# Mutating an antibody Fv against a GajA-like AAA domain protein

The target is the endonuclease GajA/Old nuclease/RecF-like AAA domain-containing protein from Cyanophyceae.

Target sequence: MEKIEIKEFAGIKDITIEVKQINILIGPQASGKSIIAKLLYYFKNFIFEIMDAAEELKSVRDLNKEYQQKFKDYFPPSSWGNRNFSIRYYLNLDSIEISRKKPRLKLKHLT

Starting Fv, numbered sequentially along each chain: VH: QVQLQQSGTELVMPGASVKMSCKASGYTFTDLGFHWVKQRPGQGLEWIGSIHPIFNYVSHNEKFKGKATLTVDESSSTAYMQLSSLTSEDSAVYFCSRWVKFTSGPNYWGQGTSVTVSS VL: DIVLTQSPAILSVSPGERVSFSCRASQNVYSSLHWYQQRTNESPRLIIKYAKALQSGIPSRFSGSGSGTDFTLSINSVESEDIADYYCQQYFSSTLTFGGGTKLELK

This is the structural model for those sequences.
């Protein structure tokens, strides 16, 4: 099971998409500039880095800092909109959530 | 064994375009992105950008936006980079690579493609 | 962009000596830093990942230390096969950058 939930982010009010259906919506030749494609790339990289960090004894806390910075790099704060937001990515039993509850950005991995 | 085989040396004229290839053998292609790195003669390494085959997501070094176009053909396990509007500053060796960032497995680099822009 | 400054530009040492390579980042990159070796006319090769972790297949005489802004690559006892250029590279930001490199020579 792989899905993404987006609330109040970058002009998106509330959407939930199963990743199986994303090829239909974006197409296999979709540009890497779509918000959905960038989010999926971001979350998949983070999950792979968490798995790698356990094997390599890398600090998960430092990895969290890296990915908060990468989120701002991919999505400049001016592009987020003016509201609190949440984005949650699900892969089987794992989920990653990034949220803004002003003034804080939080990135969490939940198993 | 995974290998990255790059296309051969290019001698090109200023203002032209060149398209080079990087063919992956082995089966890690579908799970990993390709990175492209520039190295001018006697100088260090400079990251150009990356392309991930899933969704064809491209990340560019801002310096190379408009200069380098990255594509991938999943059916042939081949990544491509096209350089446009060539000048003497584009004369370099260009490496493709799959970096450890997405796995803790082997880091593979192609042998490099030499591009010389003649006047 | 995050600037990585490597020093010195050239290290000349005798075989068997310990050598250290310096890399300084223009901002905190935590441990998101790799080290590469590039021998003459070869492609780069990853030797240290995550600032400190030895890549599989790399001799144990290589080690990495540091975090934040100051990083060190060390070779405990230099061998002739270690003659190469050495580069640090950060991946803390989405724009990857390399240091300018340090050339290792044997006396």
């Amino acid at each position: 099971m792989e899905k993404i939930e987006i609330k109040e982010f970058a002009g998106i009010k509330d959407i939930t998409i199963e990743v199986k259906q994303i090829n239909i919506l974006i197409g296999p030749q979709a540009s890497g500039k779509s918000i959905i494609a960038k989010l999926l790339y971001y979350f998949k990289n983070f999950i792979f880095e968490i798995m790698d960090a356990a094997e390599e004894l890398k600090s998960v806390r430092d990895l969290n800092k890296e990915y908060q910075q990468k989120f701002k790099d991919y999505f400049p704060p001016s592009s987020w909109g003016n509201r609190n937001f949440s984005i949650r990515y699900y892969l089987n039993l794992d989920s990653i959530e990034i949220s803004r509850k002003k003034p804080r950005l939080k990135l969490k991995h939940l198993t | 064994q995974v290998q990255l085989q790059q296309s051969g040396t290019e001698l090109v004229m200023p203002g032209a375009s060149v398209k080079m290839s990087c063919k992956a053998s082995g089966y890690t292609f579908t799970d990993l992105g390709f990175h492209w790195v520039k190295q001018r003669p006697g100088q260090g390494l400079e990251w150009i950008g990356s392309i991930h085959p899933i969704f064809n997501y491209v990340s560019h070094n801002e310096k190379f936006k408009g200069k380098a176009t990255l594509t991938v053909d999943e059916s042939s396990s081949t990544a491509y980079m096209q350089l446009s509007s060539l000048t003497s500053e584009d004369s370099a060796v260009y490496f493709c690579s799959r970096w450890v960032k997405f796995t803790s497995g082997p880091n593979y680099w192609g042998q490099g493609t030499s591009v010389t822009v003649s006047s | 962009d995050i600037v990585l400054t490597q020093s010195p530009a050239i290290l000349s040492v005798s075989p068997g000596e310990r050598v250290s390579f310096s890399c300084r980042a223009s901002q905190n990159v935590y441990s998101s830093l790799h080290w590469y070796q590039q021998r003459t006319n070869e492609s780069p090769r990853l030797i240290i990942k995550y600032a400190k972790a030895l890549q599989s297949g790399i001799p144990s005489r290589f080690s990495g230390s540091g975090s934040g802004t100051d990083f060190t690559l060390s070779i405990n006892s230099v061998e002739s096969e270690d003659i190469a250029d050495y580069y640090c590279q950060q991946y803390f930001s989405s724009t990857l950058t390399f240091g300018g490199g340090t050339k290792l020579e044997l006396k």

The structures and binding effects that follow are a computational model's estimates, presumably reasonable but never measured.

Step 1. With heavy H52I/light Y30Q, predicted binding deteriorates relative to the starting design, which remains the baseline. Heavy H52, in CDR-H2, rests against target Y41, whereas the isoleucine meets target Y74 instead. In CDR-L1, the glutamine keeps the tyrosine's contacts with target D62 and K65. The Fv shifts, gaining CDR-H2 contacts with target Y41, Y74 and F75 but losing others, including a backbone hydrogen bond between light Y91 and target K70. The rearrangement may cost more than it returns, though neither mutation can be blamed alone.

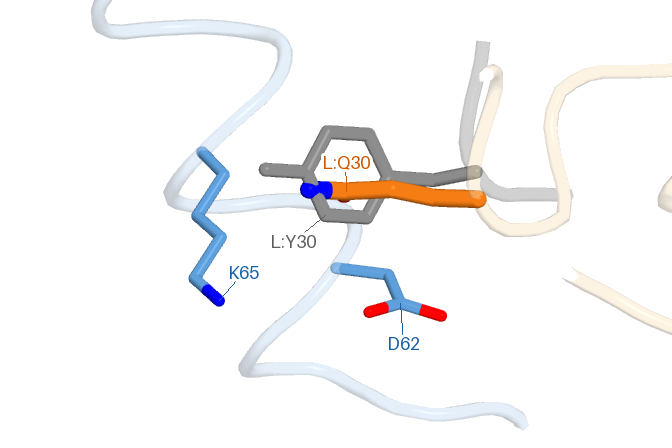
Light Y30Q beside target D62 and K65, with the old side chain in gray, the new one in orange and target residues in blue. Dashes in these pictures mark polar contacts in a single prediction; only those that persist from model to model count as bonds in the text.

Step 2. Given light S93Y, computed binding drops sharply. The serine, in CDR-L3, only grazes target K70 and D73, and with tyrosine there the model cannot place the Fv reliably. A position with little contact is not necessarily a position with spare room, and a large ring may not fit this part of the loop. The serine stays.

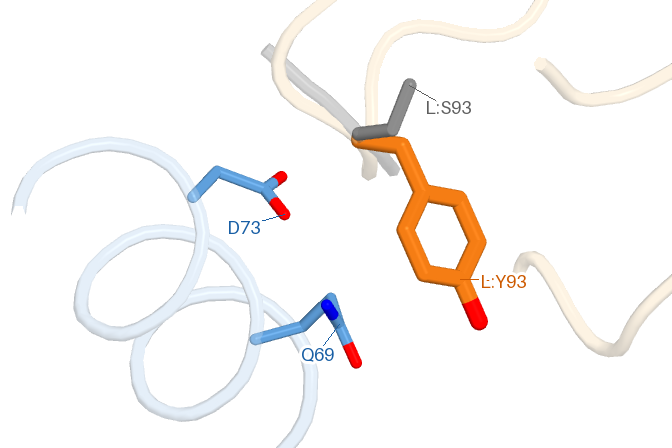
Light S93Y superimposed on the earlier design's pose, near target Q69 and D73.

Step 3. The calculations indicate that light S32R/Y91D strongly disfavors complex formation. In the baseline, light S32 hydrogen-bonds to target E66. Light Y91 lies against the same glutamate, hydrogen-bonds to target K58 and makes a backbone hydrogen bond to target K70. The variant has no dependable bound structure. Arginine may be too long to replace the serine, and aspartate may be repelled by target E66, but the pair does not separate these possibilities. Both mutations are discarded.

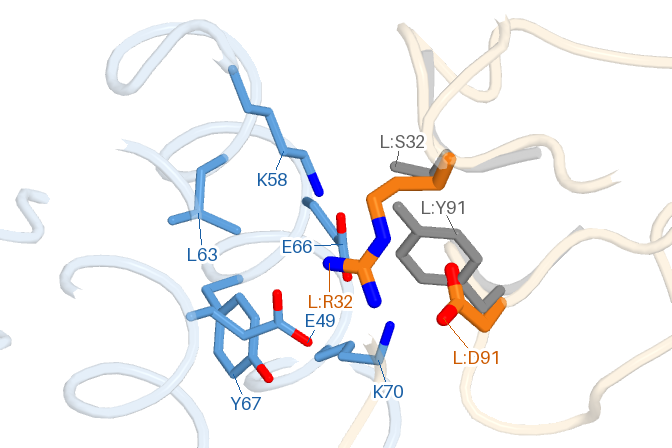
Light S32R/Y91D overlaid on the earlier design's pose, among target residues including K58, E66 and K70.

Step 4. The heavy S50R variant is predicted to bind the target far worse. This CDR-H2 serine has no consistent contact with the target, and the arginine variant yields no convincing complex, so no lost interaction explains the result. A long, charged side chain could plausibly crowd the neighbors that do form the interface. The baseline is unchanged.

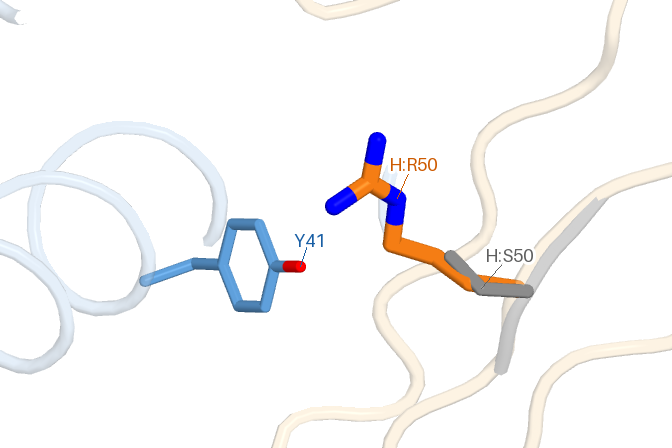
Heavy S50R placed on the earlier design's pose, with target Y41.

Step 5. With light Y50H, predicted binding improves, and the variant becomes the baseline. The CDR-L2 tyrosine lies against target E56 and K58, while the histidine keeps only the lysine contact. The Fv also moves. Heavy F55 reaches target K44, heavy Y57 reaches target A37, and light Y30 trades target D62 and K65 for E66, which light Y91 no longer touches. A smaller polar ring may suit this charged patch and allow the other loops to settle more favorably.

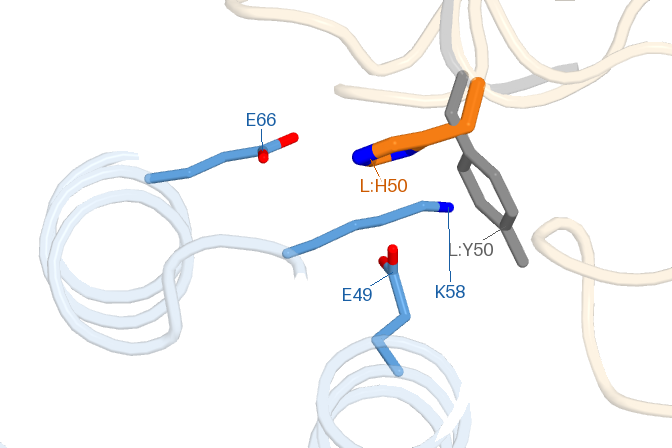
Light Y50H near target E49, K58 and E66, with the old binder superimposed on the variant's pose.

Step 6. Given light S32E, modelled binding falls steeply. The mutation replaces a hydroxyl that hydrogen-bonds to target E66 with a carboxylate, and no reliable pose emerges. Repulsion between the glutamates is a reasonable inference. Size may matter too, since the oppositely charged arginine also belongs to an unfavorable variant in step 3. Light S32 is retained.

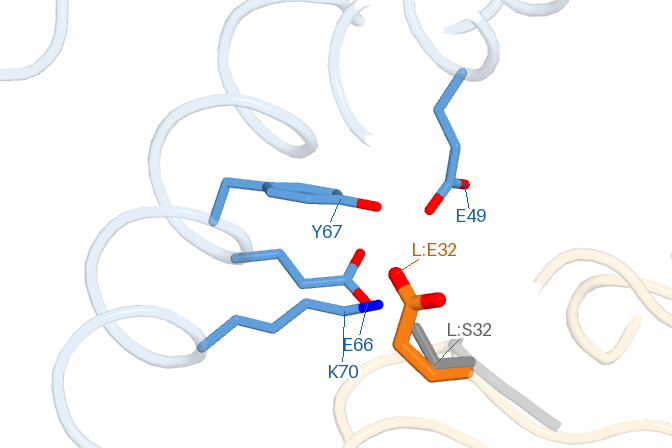
Light S32E overlaid on the earlier design's pose, with target E49, E66, Y67 and K70.

Step 7. The calculations indicate that heavy K101R favors complex formation, and it is carried forward. In the baseline, this CDR-H3 lysine leans on target F48 and forms a salt bridge with target D52. Arginine does the same, so the contacts alone do not account for the gain. Its flat guanidinium group may sit better beside an aromatic ring and offer a carboxylate better hydrogen-bonding geometry.

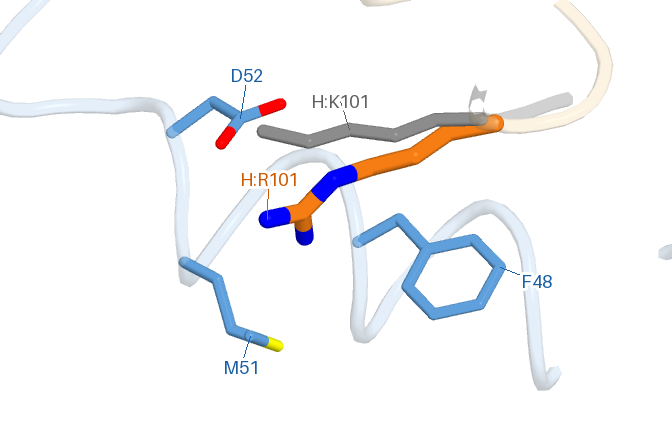
Heavy K101R beside target F48, M51 and D52.

Step 8. The heavy Y57F variant is expected to bind much worse, and the baseline keeps its tyrosine at this step. That CDR-H2 residue touches target G32, A37, K38 and Y41. Phenylalanine, which lacks only the hydroxyl, preserves these contacts except the one with target G32. The loss may contribute in this setting, but so small a change in contacts does not readily explain so large an effect.

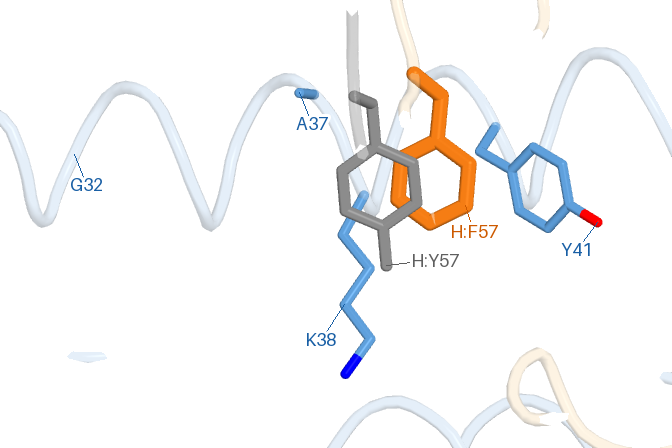
Heavy Y57F with target G32, A37, K38 and Y41.

Step 9. With heavy T103A, predicted binding deteriorates severely. The threonine only brushes target N45 and E49, yet the alanine variant cannot be positioned with confidence. Threonine's branched side chain and hydroxyl may help to shape CDR-H3, a role that its sparse target contacts would not reveal. The mutation is dropped.

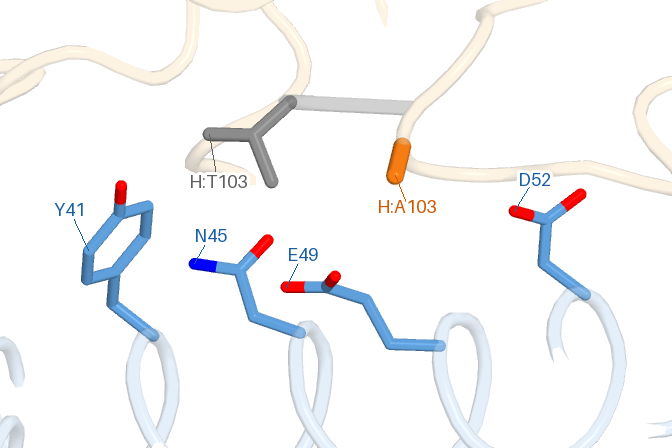
Heavy T103A near target Y41, N45, E49 and D52.

Step 10. Given light Y30N/S31K, computed binding drops far below that of the baseline. Light Y30 lies across target E66 and Q69, and light S31 makes only marginal contact with target E66. Both replacements engage target D62 instead, the asparagine by a hydrogen bond and the lysine by a salt bridge. Such polar bonds compete with water and may not repay the loss of aromatic packing, although the two mutations are not assessed separately. Neither is kept.

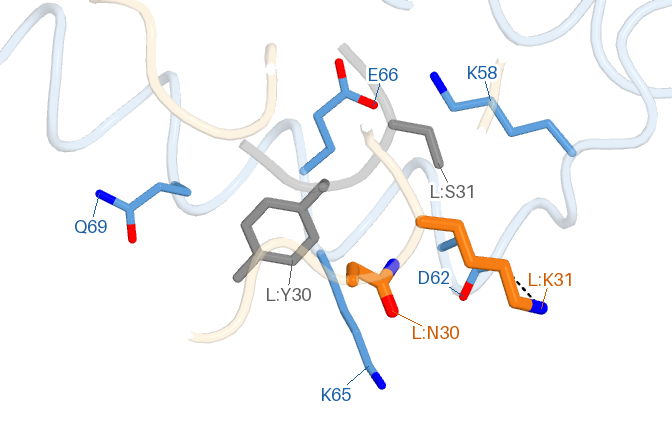
Light Y30N/S31K with target K58, D62, K65, E66 and Q69.

Step 11. The calculations indicate that light Y30D strongly disfavors the complex. The ring that covers target E66 and Q69 gives way to a short acid near that glutamate, and the model finds no trustworthy pose. Charge repulsion may contribute, but the variants carrying neutral glutamine or asparagine here also fare worse. Loss of the ring is the feature they share, which suggests that its packing matters. Light Y30 stays.

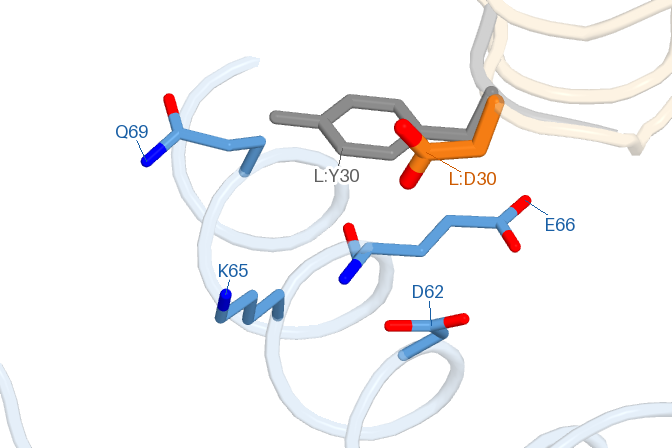
Light Y30D superimposed on the earlier design's pose, with target D62, K65, E66 and Q69.

Step 12. The light S93K variant is predicted to bind worse and is set aside. In the current baseline, the serine hydrogen-bonds to target D73. Lysine touches that aspartate but forms no salt bridge, despite its complementary charge, and heavy F102 loses contact with target Y41. Together with step 2, this suggests that the position suits a small side chain.

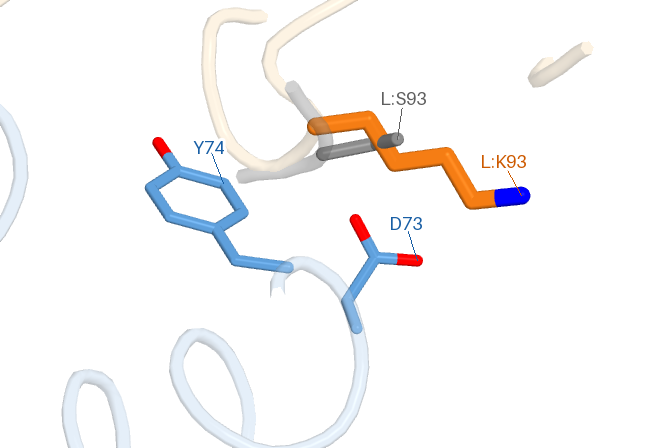
Light S93K beside target D73 and Y74.

Step 13. With heavy F55I/light Y91G, predicted binding improves, and both mutations enter the baseline. Heavy F55 touches only target L40 at this stage, whereas the isoleucine fits against target L40, Y41 and K44. Light Y91 now contributes just its backbone hydrogen bond to target K70, which glycine preserves. Elsewhere, light S31 gains a hydrogen bond to target K58, light K49 gains a salt bridge with target D52, and light H50 moves from target K58 to D52. The branched side chain may fit the target helix better, or removing the tyrosine may give the light chain room to adjust. The credit belongs to the pair.

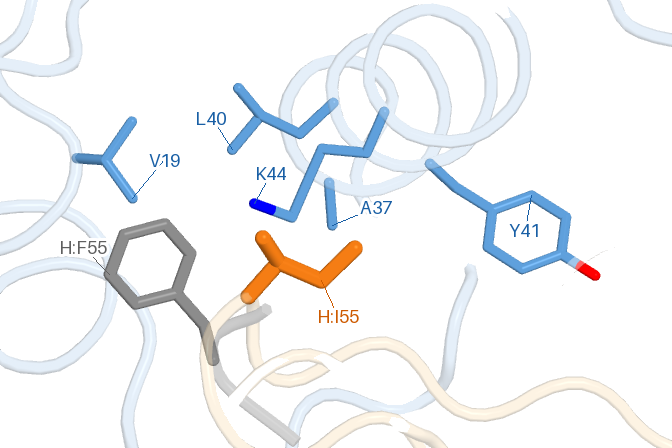
Heavy F55I near target A37, L40, Y41 and K44, with the old binder overlaid on the variant's pose.

Step 14. Given heavy Y57F/light S94T, modelled binding rises, and the pair is carried forward. Phenylalanine retains the tyrosine's contacts with target A37, K38 and Y41. Light S94 touches target Y74, and threonine, with its extra methyl group, reaches target Y41 as well. Heavy T103 gains a hydrogen bond to target N45. Light F92 leaves target D73 and gains a backbone hydrogen bond to target Y74, while light G91 loses its bond to target K70. Unlike in step 8, heavy Y57 has no contact with target G32 to give up, which may make its hydroxyl dispensable. Because both the baseline and the accompanying mutation differ, the reversal cannot be assigned to light S94T alone.

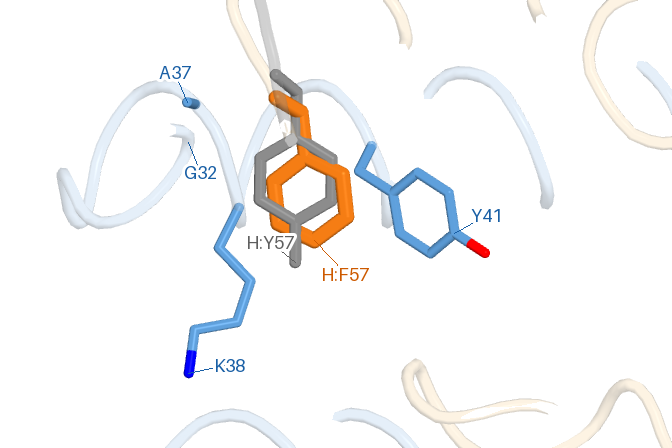
Heavy Y57F among target G32, A37, K38 and Y41.

Step 15. The calculations indicate that heavy H52E disfavors complex formation, so the histidine remains. Where histidine simply rests on target Y41, glutamate touches and hydrogen-bonds to both target Y41 and Y74. The Fv shifts, however. Heavy D31 picks up target Y41, heavy I55 exchanges target L40 for K38, and heavy F57 loses target A37 and K38. Both variants that replace this histidine alter the pose, suggesting that it helps keep CDR-H2 aligned and that extra hydrogen bonds do not offset the disturbed packing.

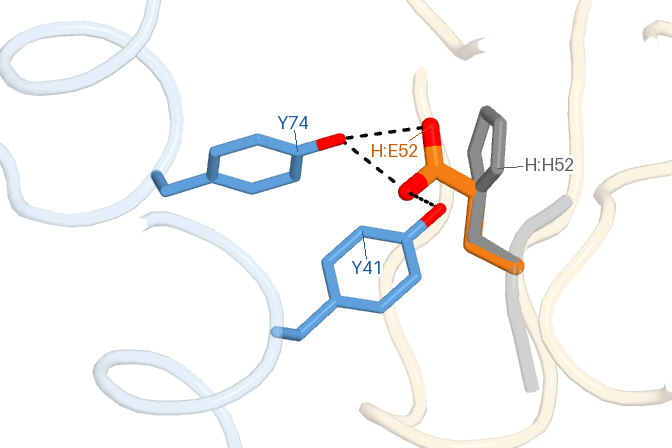
Heavy H52E beside target Y41 and Y74, with the old binder superimposed on the variant's pose.

The best design is the baseline from step 14, which carries heavy F55I/Y57F/K101R and light Y50H/Y91G/S94T. It is predicted to bind far better than the starting Fv, and its interface is modelled with confidence.

Final design: VH: QVQLQQSGTELVMPGASVKMSCKASGYTFTDLGFHWVKQRPGQGLEWIGSIHPIINFVSHNEKFKGKATLTVDESSSTAYMQLSSLTSEDSAVYFCSRWVRFTSGPNYWGQGTSVTVSS VL: DIVLTQSPAILSVSPGERVSFSCRASQNVYSSLHWYQQRTNESPRLIIKHAKALQSGIPSRFSGSGSGTDFTLSINSVESEDIADYYCQQGFSTTLTFGGGTKLELK

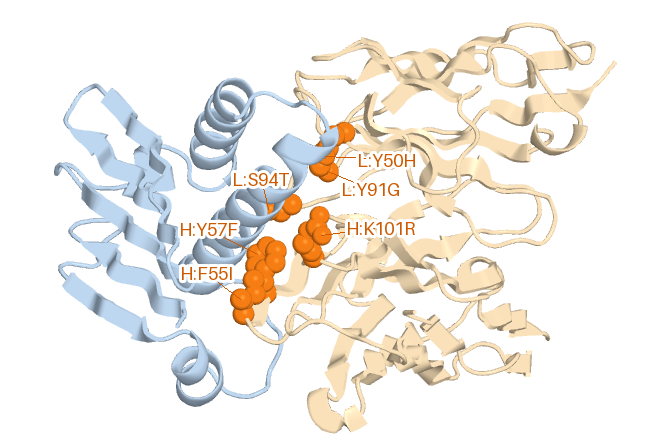
The whole final complex, with the target in pale blue, the Fv in pale orange and the side chains that differ from the start as orange spheres.

The predictions favor a binder that surrounds target Y41 and its helical neighbors with rings and compact branched side chains. Heavy H52, I55, F57 and F102 supply this packing, and light T94 spans target Y41 and Y74. Heavy I55 and F57 are favored as members of pairs, with light G91 and T94 respectively, and heavy Y57F alone is strongly disfavored in an earlier baseline. Further along the target, N45 takes a hydrogen bond from heavy T103, while F48 and D52 are better matched by arginine than by lysine at heavy 101, supported by heavy S104 and G105.

On the target's charged surface, the predictions favor closely fitted polar partners. Light K49 forms salt bridges with target D52 and E56, light H50 hydrogen-bonds to target E49 and E56, and the small light S31 and S32 bond to target K58 and E66 respectively. The aromatic light Y30 and F92 cover target E66 and Q69. The changes to avoid are long or bulky side chains in place of the serines at heavy 50, light 32 and light 93, acids facing target E66, trimming heavy T103 to alanine, and giving up the rings of heavy H52 or light Y30 for additional polar bonds.